# Substitutions in a minibinder against glutathione S-transferase

The target was a glutathione S-transferase from Pentapetalae.

Target sequence: MAESSELIKLIGAWASPYVMRARIALNLKSLDYEFLQETFGSKSQLLLQSNPVYKKIPVLIHNDKPICESLIIVEYIDEVWSSGPPILPSLPYDRAIARFWAAYLDDKWFPNLRMLRAAAGEARNEATRQLAEGLLLLEDAFVKCSKGKALFGGDEIGYLDIAFGSFLGWLRATEKMNEVKLLDEAKTPGLAKWAESFSSHAAVKGLIPDTDKLIEFAKMIAAKMRS

Starting minibinder: MSSYYEEMEKELDKLLKEFKEKFRKAKKAFEKKIEGEDPETRKEKEKKFEEAREVLVAKVISAILEAFEHGSSDDVKEEIKKLVKQLMKL

This is the structural model for those sequences.
């Protein structure tokens, strides 16, 4: 019962990879929280009050104070509960590299994964090429960052594991939908092994959305648009 | 049956009805704009319109997927308006 009992709420939705990032960080720090599920197209008053600028999930509410943006939330959790396993690397250069790859994932790589689910023809082929090139770059980053260990963070889940691993549900769904192999053991053996280690980690187990439910959702949107 | 999926589907239908209405008007205006041209020119312009339409459809689908990931549909309506406006200019 002690003073470490804090009021923590997380505003989110089950299929959001960005919400998953916050949940992993909370789990790594062994923090209990209340999950507040949002519905698509109908934002709660709490969400609108807590993130009036972007009106987006996730939002972490810590002692009635909102923190917005998934990776800002991850860093906030790492700073506040610093006695738990560290999430960001201690060395400034290693922190910069982790943040660089997280930015690449959000700004370039994941948008192509989204486009692969949305597009046809040449746009689909281009998205596939960009994803494959990105995975080769991330394979090289994994070898350098992991230093022979199972995770980008080494023996423990770190910042880049959270940033990239949050996309694995959609990666697997996209592969199955399109009958393609993006995470290919022959081309990216480190990432293939990493994905298994990450998915089975105690802080991650149960958080990756069901592949068939993600496919069902993506196909419904595409069918409604092209009908 | 999950009421979450039913509510989500209803919101998607509402959003997409607006897109389909605007697209139908854009296609009709385009067809009227080219109706006086020779058959070969009309065929080429129709091909370009359909290519542009497919790009815009993919962008709308991508915007909806992104909105779902962030829990915000407001940007999707504005994106639809911009994309249909581009089709009207062909």
């Amino acid at each position: 019962m002690a003073e470490s009992s804090e009021l923590i709420k997380l505003i989110g939705a089950w299929a959001s990879p960005y919400v998953m990032r916050a949940r992993i960080a909370l789990n790594l720090k062994s923090l209990d929280y209340e999950f507040l599920q949002e519905t698509f197209g109908s934002k709660s008053q709490l969400l609108l009050q807590s993130n009036p600028v972007y009106k987006k999930i996730p939002v972490l509410i810590h002692n009635d104070k909102p923190i917005c943006e998934s990776l800002i939330i991850v860093e906030y959790i790492d700073e506040v509960w610093s006695s738990g396993p560290p999430i960001l690397p201690s060395l400034p250069y290693d922190r910069a590299i982790a943040r660089f790859w997280a930015a690449y994932l959000d700004d370039k790589w994941f948008p192509n994964l989204r486009m692969l689910r949305a597009a046809a023809g040449e746009a689909r082929n281009e998205a596939t090429r960009q994803l494959a090139e990105g995975l080769l770059l991330l394979e090289d980053a994994f070898v350098k960052c992991s230093k022979g260990k199972a995770l980008f963070g080494g023996d423990e889940i770190g910042y880049l594991d959270i940033a990239f691993g949050s996309f694995l549900g959609w990666l697997r769904a996209t592969e199955k939908m399109n009958e393609v192999k993006l995470l290919d053991e022959a081309k990216t053996p480190g990432l293939a092994k990493w994905a298994e280690s990450f998915s089975s980690h105690a802080a991650v187990k149960g958080l990756i959305p069901d592949t068939d439910k993600l496919i069902e959702f993506a196909k419904m949107i595409a069918a409604k648009m092209r009908s | 049956m999950s009421s979450y999926y039913e509510e989500m589907e209803k919101e998607l239908d509402k959003l997409l009805k607006e897109f389909k209405e605007k697209f139908r008007k854009a296609k009709k205006a385009f067809e009227k704009k080219i109706e006086g041209e020779d058959p070969e020119t009309r065929k080429e312009k129709e091909k370009k319109f359909e290519e542009a339409r497919e790009v815009l459809v993919a962008k709308v689908i991508s915007a909806i997927l992104e909105a779902f990931e962030h829990g915000s549909s407001d940007d999707v309506k504005e994106e639809i308006k911009k994309l249909v406006k581009q089709l009207m200019k062909l």

All structures and binding changes here were computed, not measured, and reflect how a prediction model rated each variant's interface.

## Step 1: Ile64Val + Asp75Pro

In the starting design, the first parent, Ile64 rested against target Ile221 and loop residue Asp75 grazed target Lys56. The variant ranked about level with the parent, which was kept. Val64 still reached Ile221, while Pro75 had no lasting contact, so little had apparently been given up.

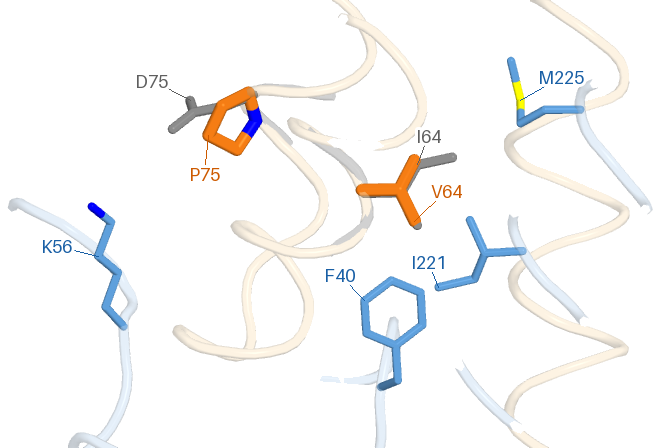
Ile64Val + Asp75Pro near target Lys56 and Ile221, with old side chains gray, new ones orange and target residues blue. The close-ups each come from a single predicted structure, whose polar contacts are dashed; the discussion ignores those that don't recur across predictions.

## Step 2: Leu16Ala + Ser62Ile

Leu16, in the binder's first helix, touched target Lys224 and Met225; Ser62, in the second, touched target Arg114. The modelled interaction got much stronger, and this variant became the parent. Ala16 kept both contacts, and Ile62 extended to target Met115 and Ala118. Wider nonpolar coverage plausibly helped, although neither substitution was tried alone.

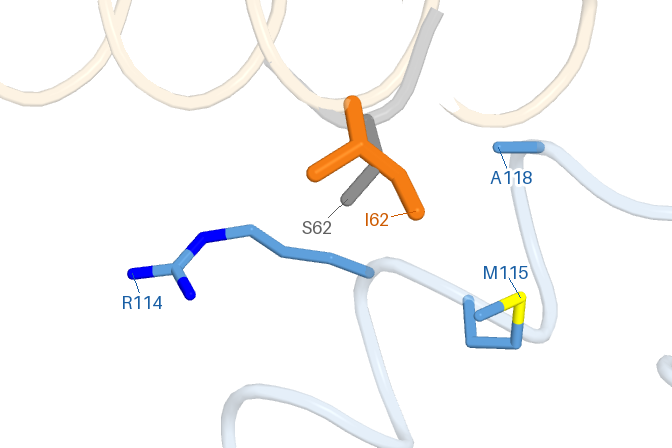
Ser62Ile with target Arg114, Met115 and Ala118.

## Step 3: Leu12Asn + Leu15Gln

Leu12 lay among target Phe40, Met220, Ile221 and Lys224, whereas Leu15 only brushed target Met225. The pair scored below the parent and was dropped. Gln15 stayed marginal, and Asn12 retained just Met220. A short polar amide probably suited this greasy patch poorly.

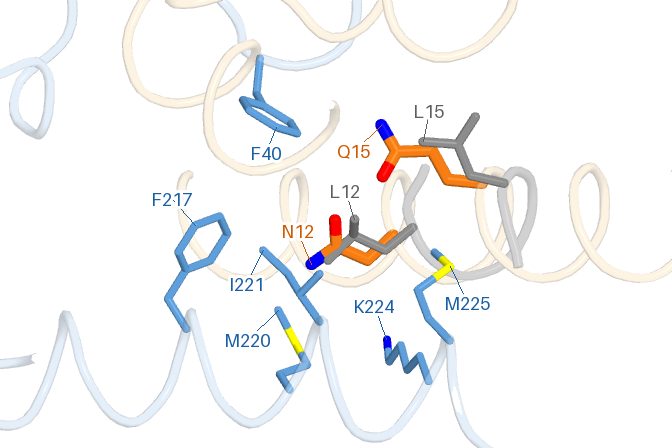
Leu12Asn + Leu15Gln with target Phe40, Met220, Ile221, Lys224 and Met225.

## Step 4: Glu66Met + Asp74Glu

Glu66 formed a salt bridge with target Arg114, and loop residue Asp74 touched target Lys43. Predicted binding was essentially unchanged, so the parent stayed. Met66 lay against Arg114 without the charge pairing, and Glu74 hardly reached Lys43. That salt bridge seemed dispensable.

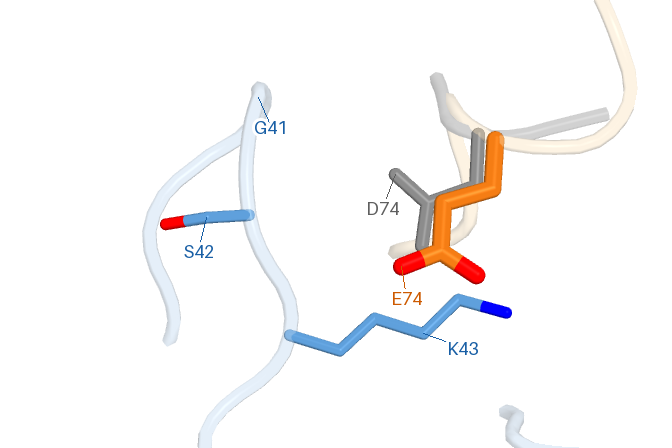
Asp74Glu beside target Gly41, Ser42 and Lys43.

## Step 5: Glu7Lys + Leu12Ile

Glu7 hydrogen-bonded to the backbone of target Gly41, and Leu12 occupied the patch around target Phe40 and Ile221. The variant scored about even with the parent and was not adopted. Lys7 made no persistent contact, but Ile12 preserved all of leucine's partners, suggesting that either branched hydrocarbon could serve there.

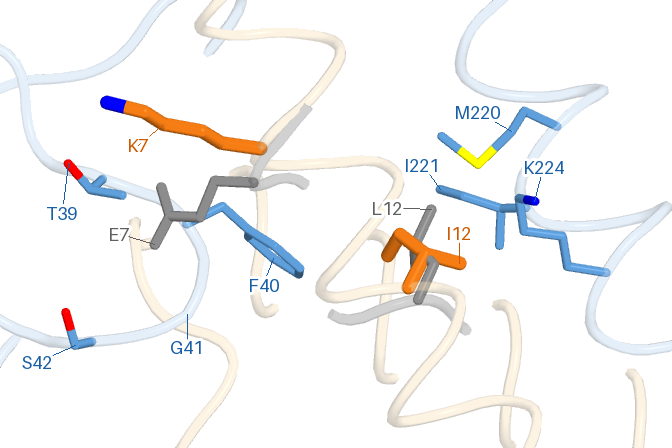
Glu7Lys + Leu12Ile near target Phe40, Gly41, Met220 and Ile221.

## Step 6: Glu11Leu + Glu69Ala

Glu11 touched target Phe40 and Gly41. Glu69 formed salt bridges with target Arg114 and Arg117, lay against Pro17, Tyr18 and Phe110, and hydrogen-bonded through its backbone to Ser16. The variant ranked far lower and was discarded. Leu11 kept its neighbors, while Ala69 retained only Ser16 and Tyr18. Removing the carboxylate from between the arginines was the likelier cause.

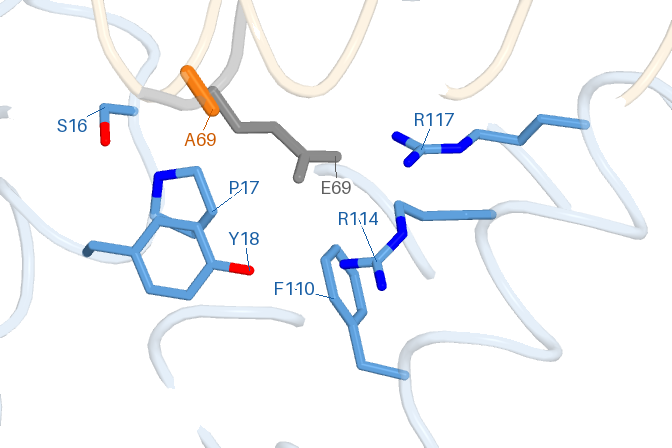
Glu69Ala with target Ser16, Tyr18, Arg114 and Arg117.

## Step 7: Ile61Arg + Asp74Arg

Ile61 nestled among target Ala118, Ala222, Met225 and Arg226; Asp74 touched target Lys43. These substitutions were predicted to impair binding and were not kept. Arg61 gained hydrogen bonds to both alanines' backbones but brought positive charge close to Arg226, and Arg74 scarcely met Lys43. Repulsion may have outweighed the new bonds.

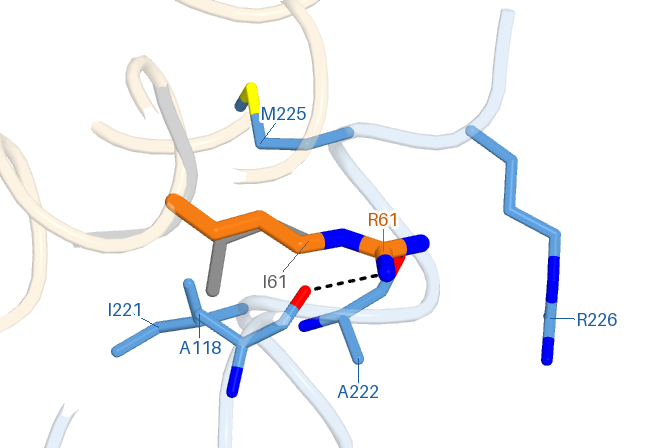
Ile61Arg among target Ala118, Ala222, Met225 and Arg226.

## Step 8: Glu11Tyr + Asp74Tyr

Glu11 bordered target Phe40 and Gly41, and Asp74 sat against target Lys43. The ranking hardly moved, and the parent remained. Tyr11 kept the same partners, while Tyr74 shifted to target Lys55. Neither position appeared to require an acid.

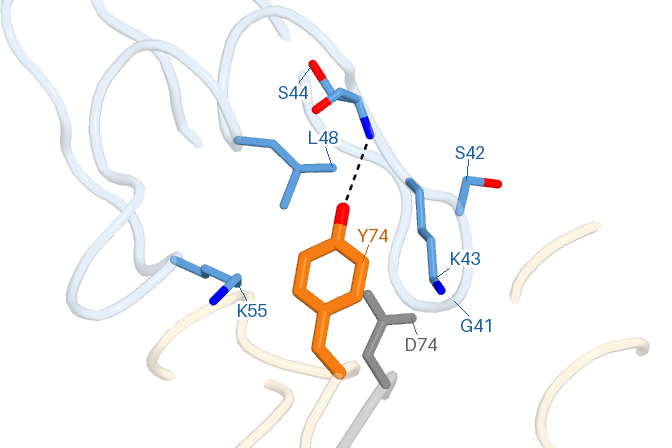
Asp74Tyr near target Lys43 and Lys55.

## Step 9: Tyr5Ala + Glu69Arg

Tyr5 contacted target Trp14 and Phe217, and Glu69 bridged target Arg114 and Arg117. The modelled interaction got much weaker, and the variant was set aside. Ala5 lost its hold on the target. Arg69 reached target Trp170 but replaced the salt bridges with a like charge near Arg117. Both charge reversal and lost aromatic contact could have contributed.

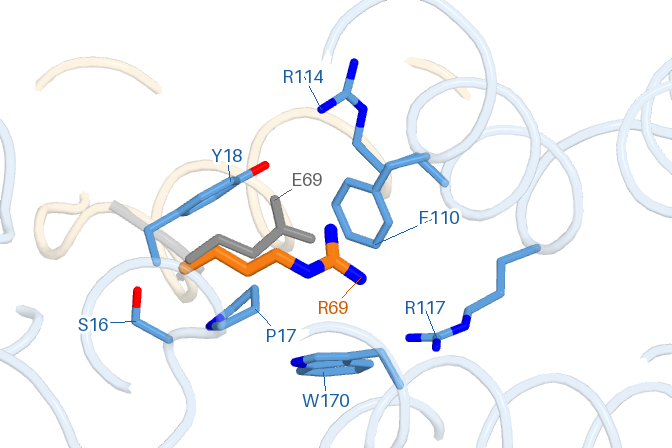
Glu69Arg with target Phe110, Arg114, Arg117 and Trp170.

## Step 10: Tyr4Phe + Asp74Glu

Tyr4 touched target Trp14, Thr39 and Phe40, while Asp74 met target Lys43. The variant scored much like the parent, which was retained. Phe4 lay against target Trp14 and Phe217, and Glu74 hydrogen-bonded to the Lys43 backbone. The tyrosine hydroxyl seemed unnecessary.

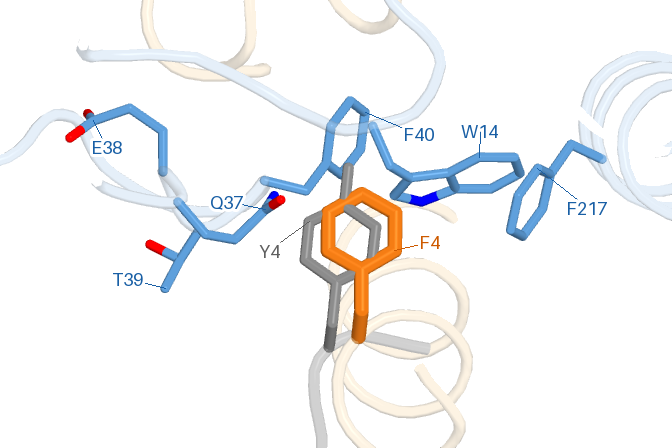
Tyr4Phe with target Trp14, Thr39, Phe40 and Phe217.

## Step 11: Ala16Phe + Ala67Gln

Ala16 faced target Lys224 and Met225, and Ala67 just grazed target Phe40. This pair scored far below the parent and was dropped. Phe16 had the same partners and Gln67 leaned on Phe40, but elsewhere Ile61 lost target Arg226 and Ile64 lost target Met225. The added bulk may have disturbed how the helices sat, though the contacts did not show which substitution was responsible.

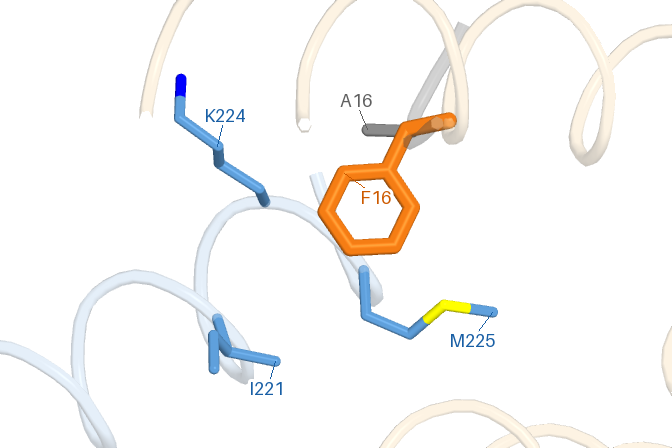
Ala16Phe with target Ile221, Lys224 and Met225.

## Step 12: Glu69Gln + Gly71Lys

Glu69 paired with target Arg114 and Arg117; loop residue Gly71 lightly touched target Glu38, Thr39, Phe40 and Ile57. The variant ranked lower, leaving the parent in place. Gln69 hydrogen-bonded to Arg114 but formed no salt bridge, and Lys71 sat beside the like-charged target Lys56. Together with steps 6 and 9, this pointed to a need for negative charge at position 69, although each test included a second substitution.

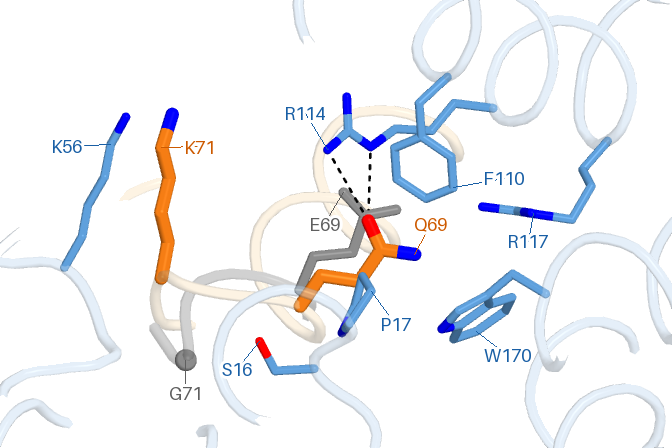
Glu69Gln + Gly71Lys with target Lys56, Arg114 and Arg117.

## Step 13: Ile62Pro + Glu66Arg

Ile62 covered target Arg114, Met115 and Ala118, and Glu66 paired with Arg114. The modelled interaction weakened, so neither change was carried forward. Pro62 kept isoleucine's contacts, but proline lacks a backbone NH and may have strained the helix. Arg66 also placed a potentially repulsive charge near target Lys56 and Arg114.

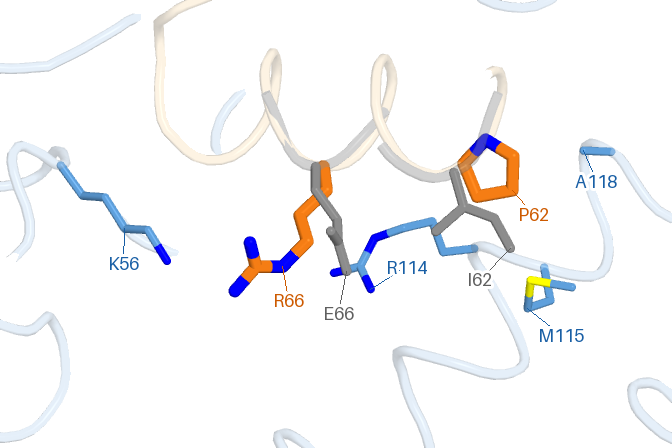
Ile62Pro + Glu66Arg with target Lys56, Arg114, Met115 and Ala118.

## Step 14: Tyr4Glu + Ile62Tyr

Tyr4 lay against target Trp14, Thr39 and Phe40, and Ile62 against target Arg114, Met115 and Ala118. The pair was predicted to improve binding and became the new parent. Glu4 hydrogen-bonded to Trp14 and touched target Phe217. Tyr62 gave up Ala118 but kept the other two partners and hydrogen-bonded to Arg114. Either new bond could have helped; their effects were not separated.

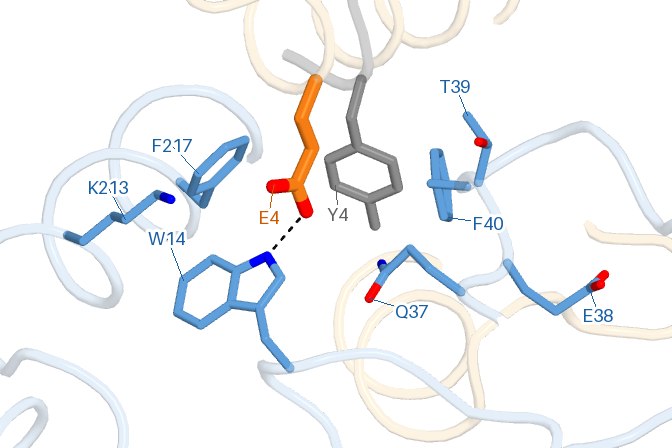
Tyr4Glu with target Trp14, Thr39, Phe40 and Phe217.

## Step 15: Val60Tyr + Phe68Val

Val60 touched target Met225, and Phe68 filled a hollow lined by target Ala15, Phe40, Trp170, Phe217 and Ile221. The variant scored below the parent and was discarded. Tyr60 still met Met225, but Val68 reached only the two phenylalanines, and Glu4 lost its contacts with Trp14 and Phe217. Valine was probably too small for the hollow.

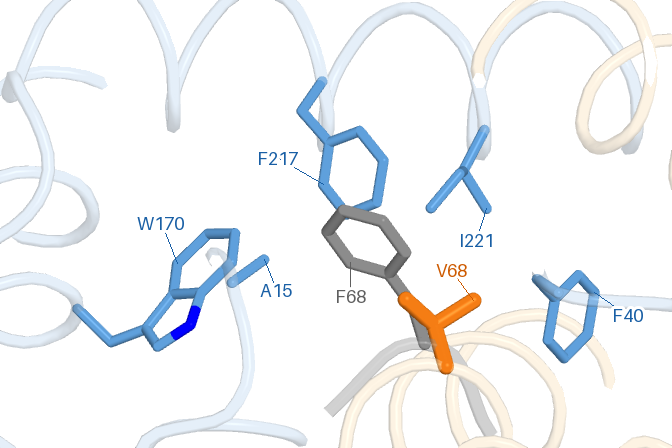
Phe68Val among target Ala15, Phe40, Trp170, Phe217 and Ile221.

## Step 16: Tyr5Phe + Ile61Gln

Tyr5 contacted target Glu216, Phe217 and Met220; Ile61 contacted target Ala118, Ala222, Met225 and Arg226. The variant ranked lower and was not kept. Phe5 lost Phe217, and Gln61 traded Arg226 for target Ile221. As with arginine in step 7, a polar group may have been unwelcome at this largely nonpolar site, though Tyr5Phe could have shared the blame.

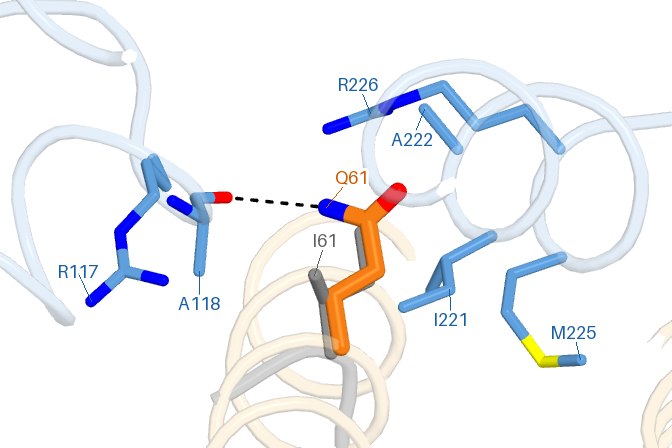
Ile61Gln with target Ala118, Ile221, Ala222, Met225 and Arg226.

## Step 17: Glu66Ile + His70Gly

Glu66 rested on target Arg114. His70 touched target Tyr18 and Lys56 and made a backbone-to-backbone hydrogen bond with target Ile57. The modelled interaction held roughly steady, and the parent stayed. Ile66 still met Arg114, while Gly70 kept only the backbone bond, suggesting that the histidine ring added little.

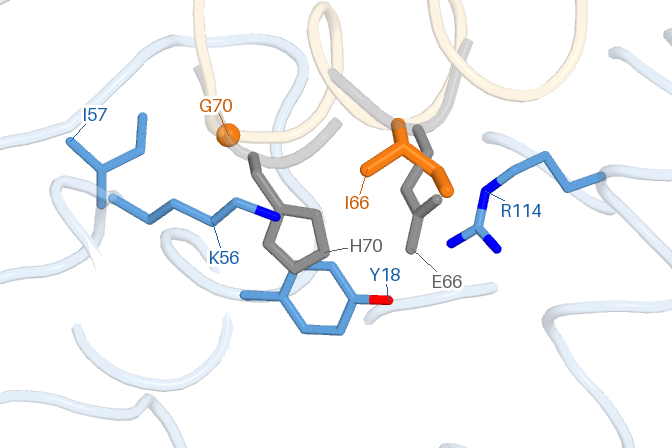
Glu66Ile + His70Gly with target Tyr18, Lys56, Ile57 and Arg114.

## The final design

The best design came from step 14 and differed from the start by Tyr4Glu + Leu16Ala + Ser62Tyr. It ranked far above the starting design, with a confidently predicted interface.

Final sequence: MSSEYEEMEKELDKLAKEFKEKFRKAKKAFEKKIEGEDPETRKEKEKKFEEAREVLVAKVIYAILEAFEHGSSDDVKEEIKKLVKQLMKL

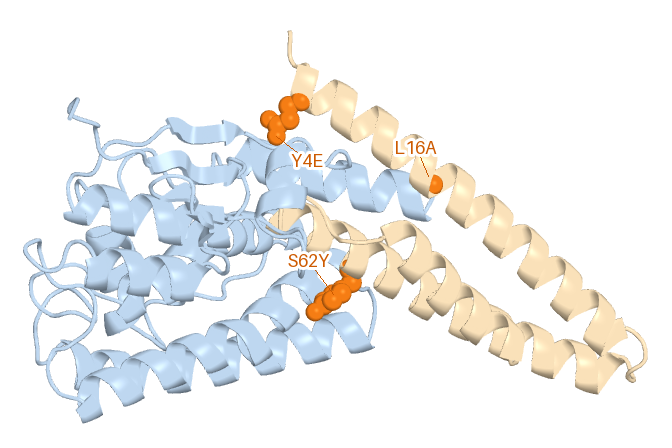
The final complex, with the target pale blue, the binder pale orange and side chains that differ from the start as orange spheres.

## What this target wants from a binder

Because substitutions came in pairs, these preferences are inferences. The predictions most consistently favored glutamate at binder position 69, paired with target Arg114 and Arg117. They also favored a nonpolar core: Phe68 in the aromatic hollow, leucine or isoleucine at 12 near target Met220 and Ile221, and Ile61 between target Ala118 and Met225.

Around that core, the favored designs had alanine at 16 and 67, tyrosine at 5, and isoleucine or tyrosine at 62 over target Arg114 and Met115. The best paired Tyr62 with Glu4, which hydrogen-bonded to target Trp14. Binder positions 7, 11, 66, 70, 74 and 75 each tolerated at least one quite different side chain.

The predictions argued against removing the charge at 69, shrinking 68 or 5, putting polar groups at 12 or 61, enlarging 16 and 67 together, and placing proline at 62. Positive charge at 61, 66, 69 or 71, close to the target's arginines and lysines, appeared only in lower-ranked variants.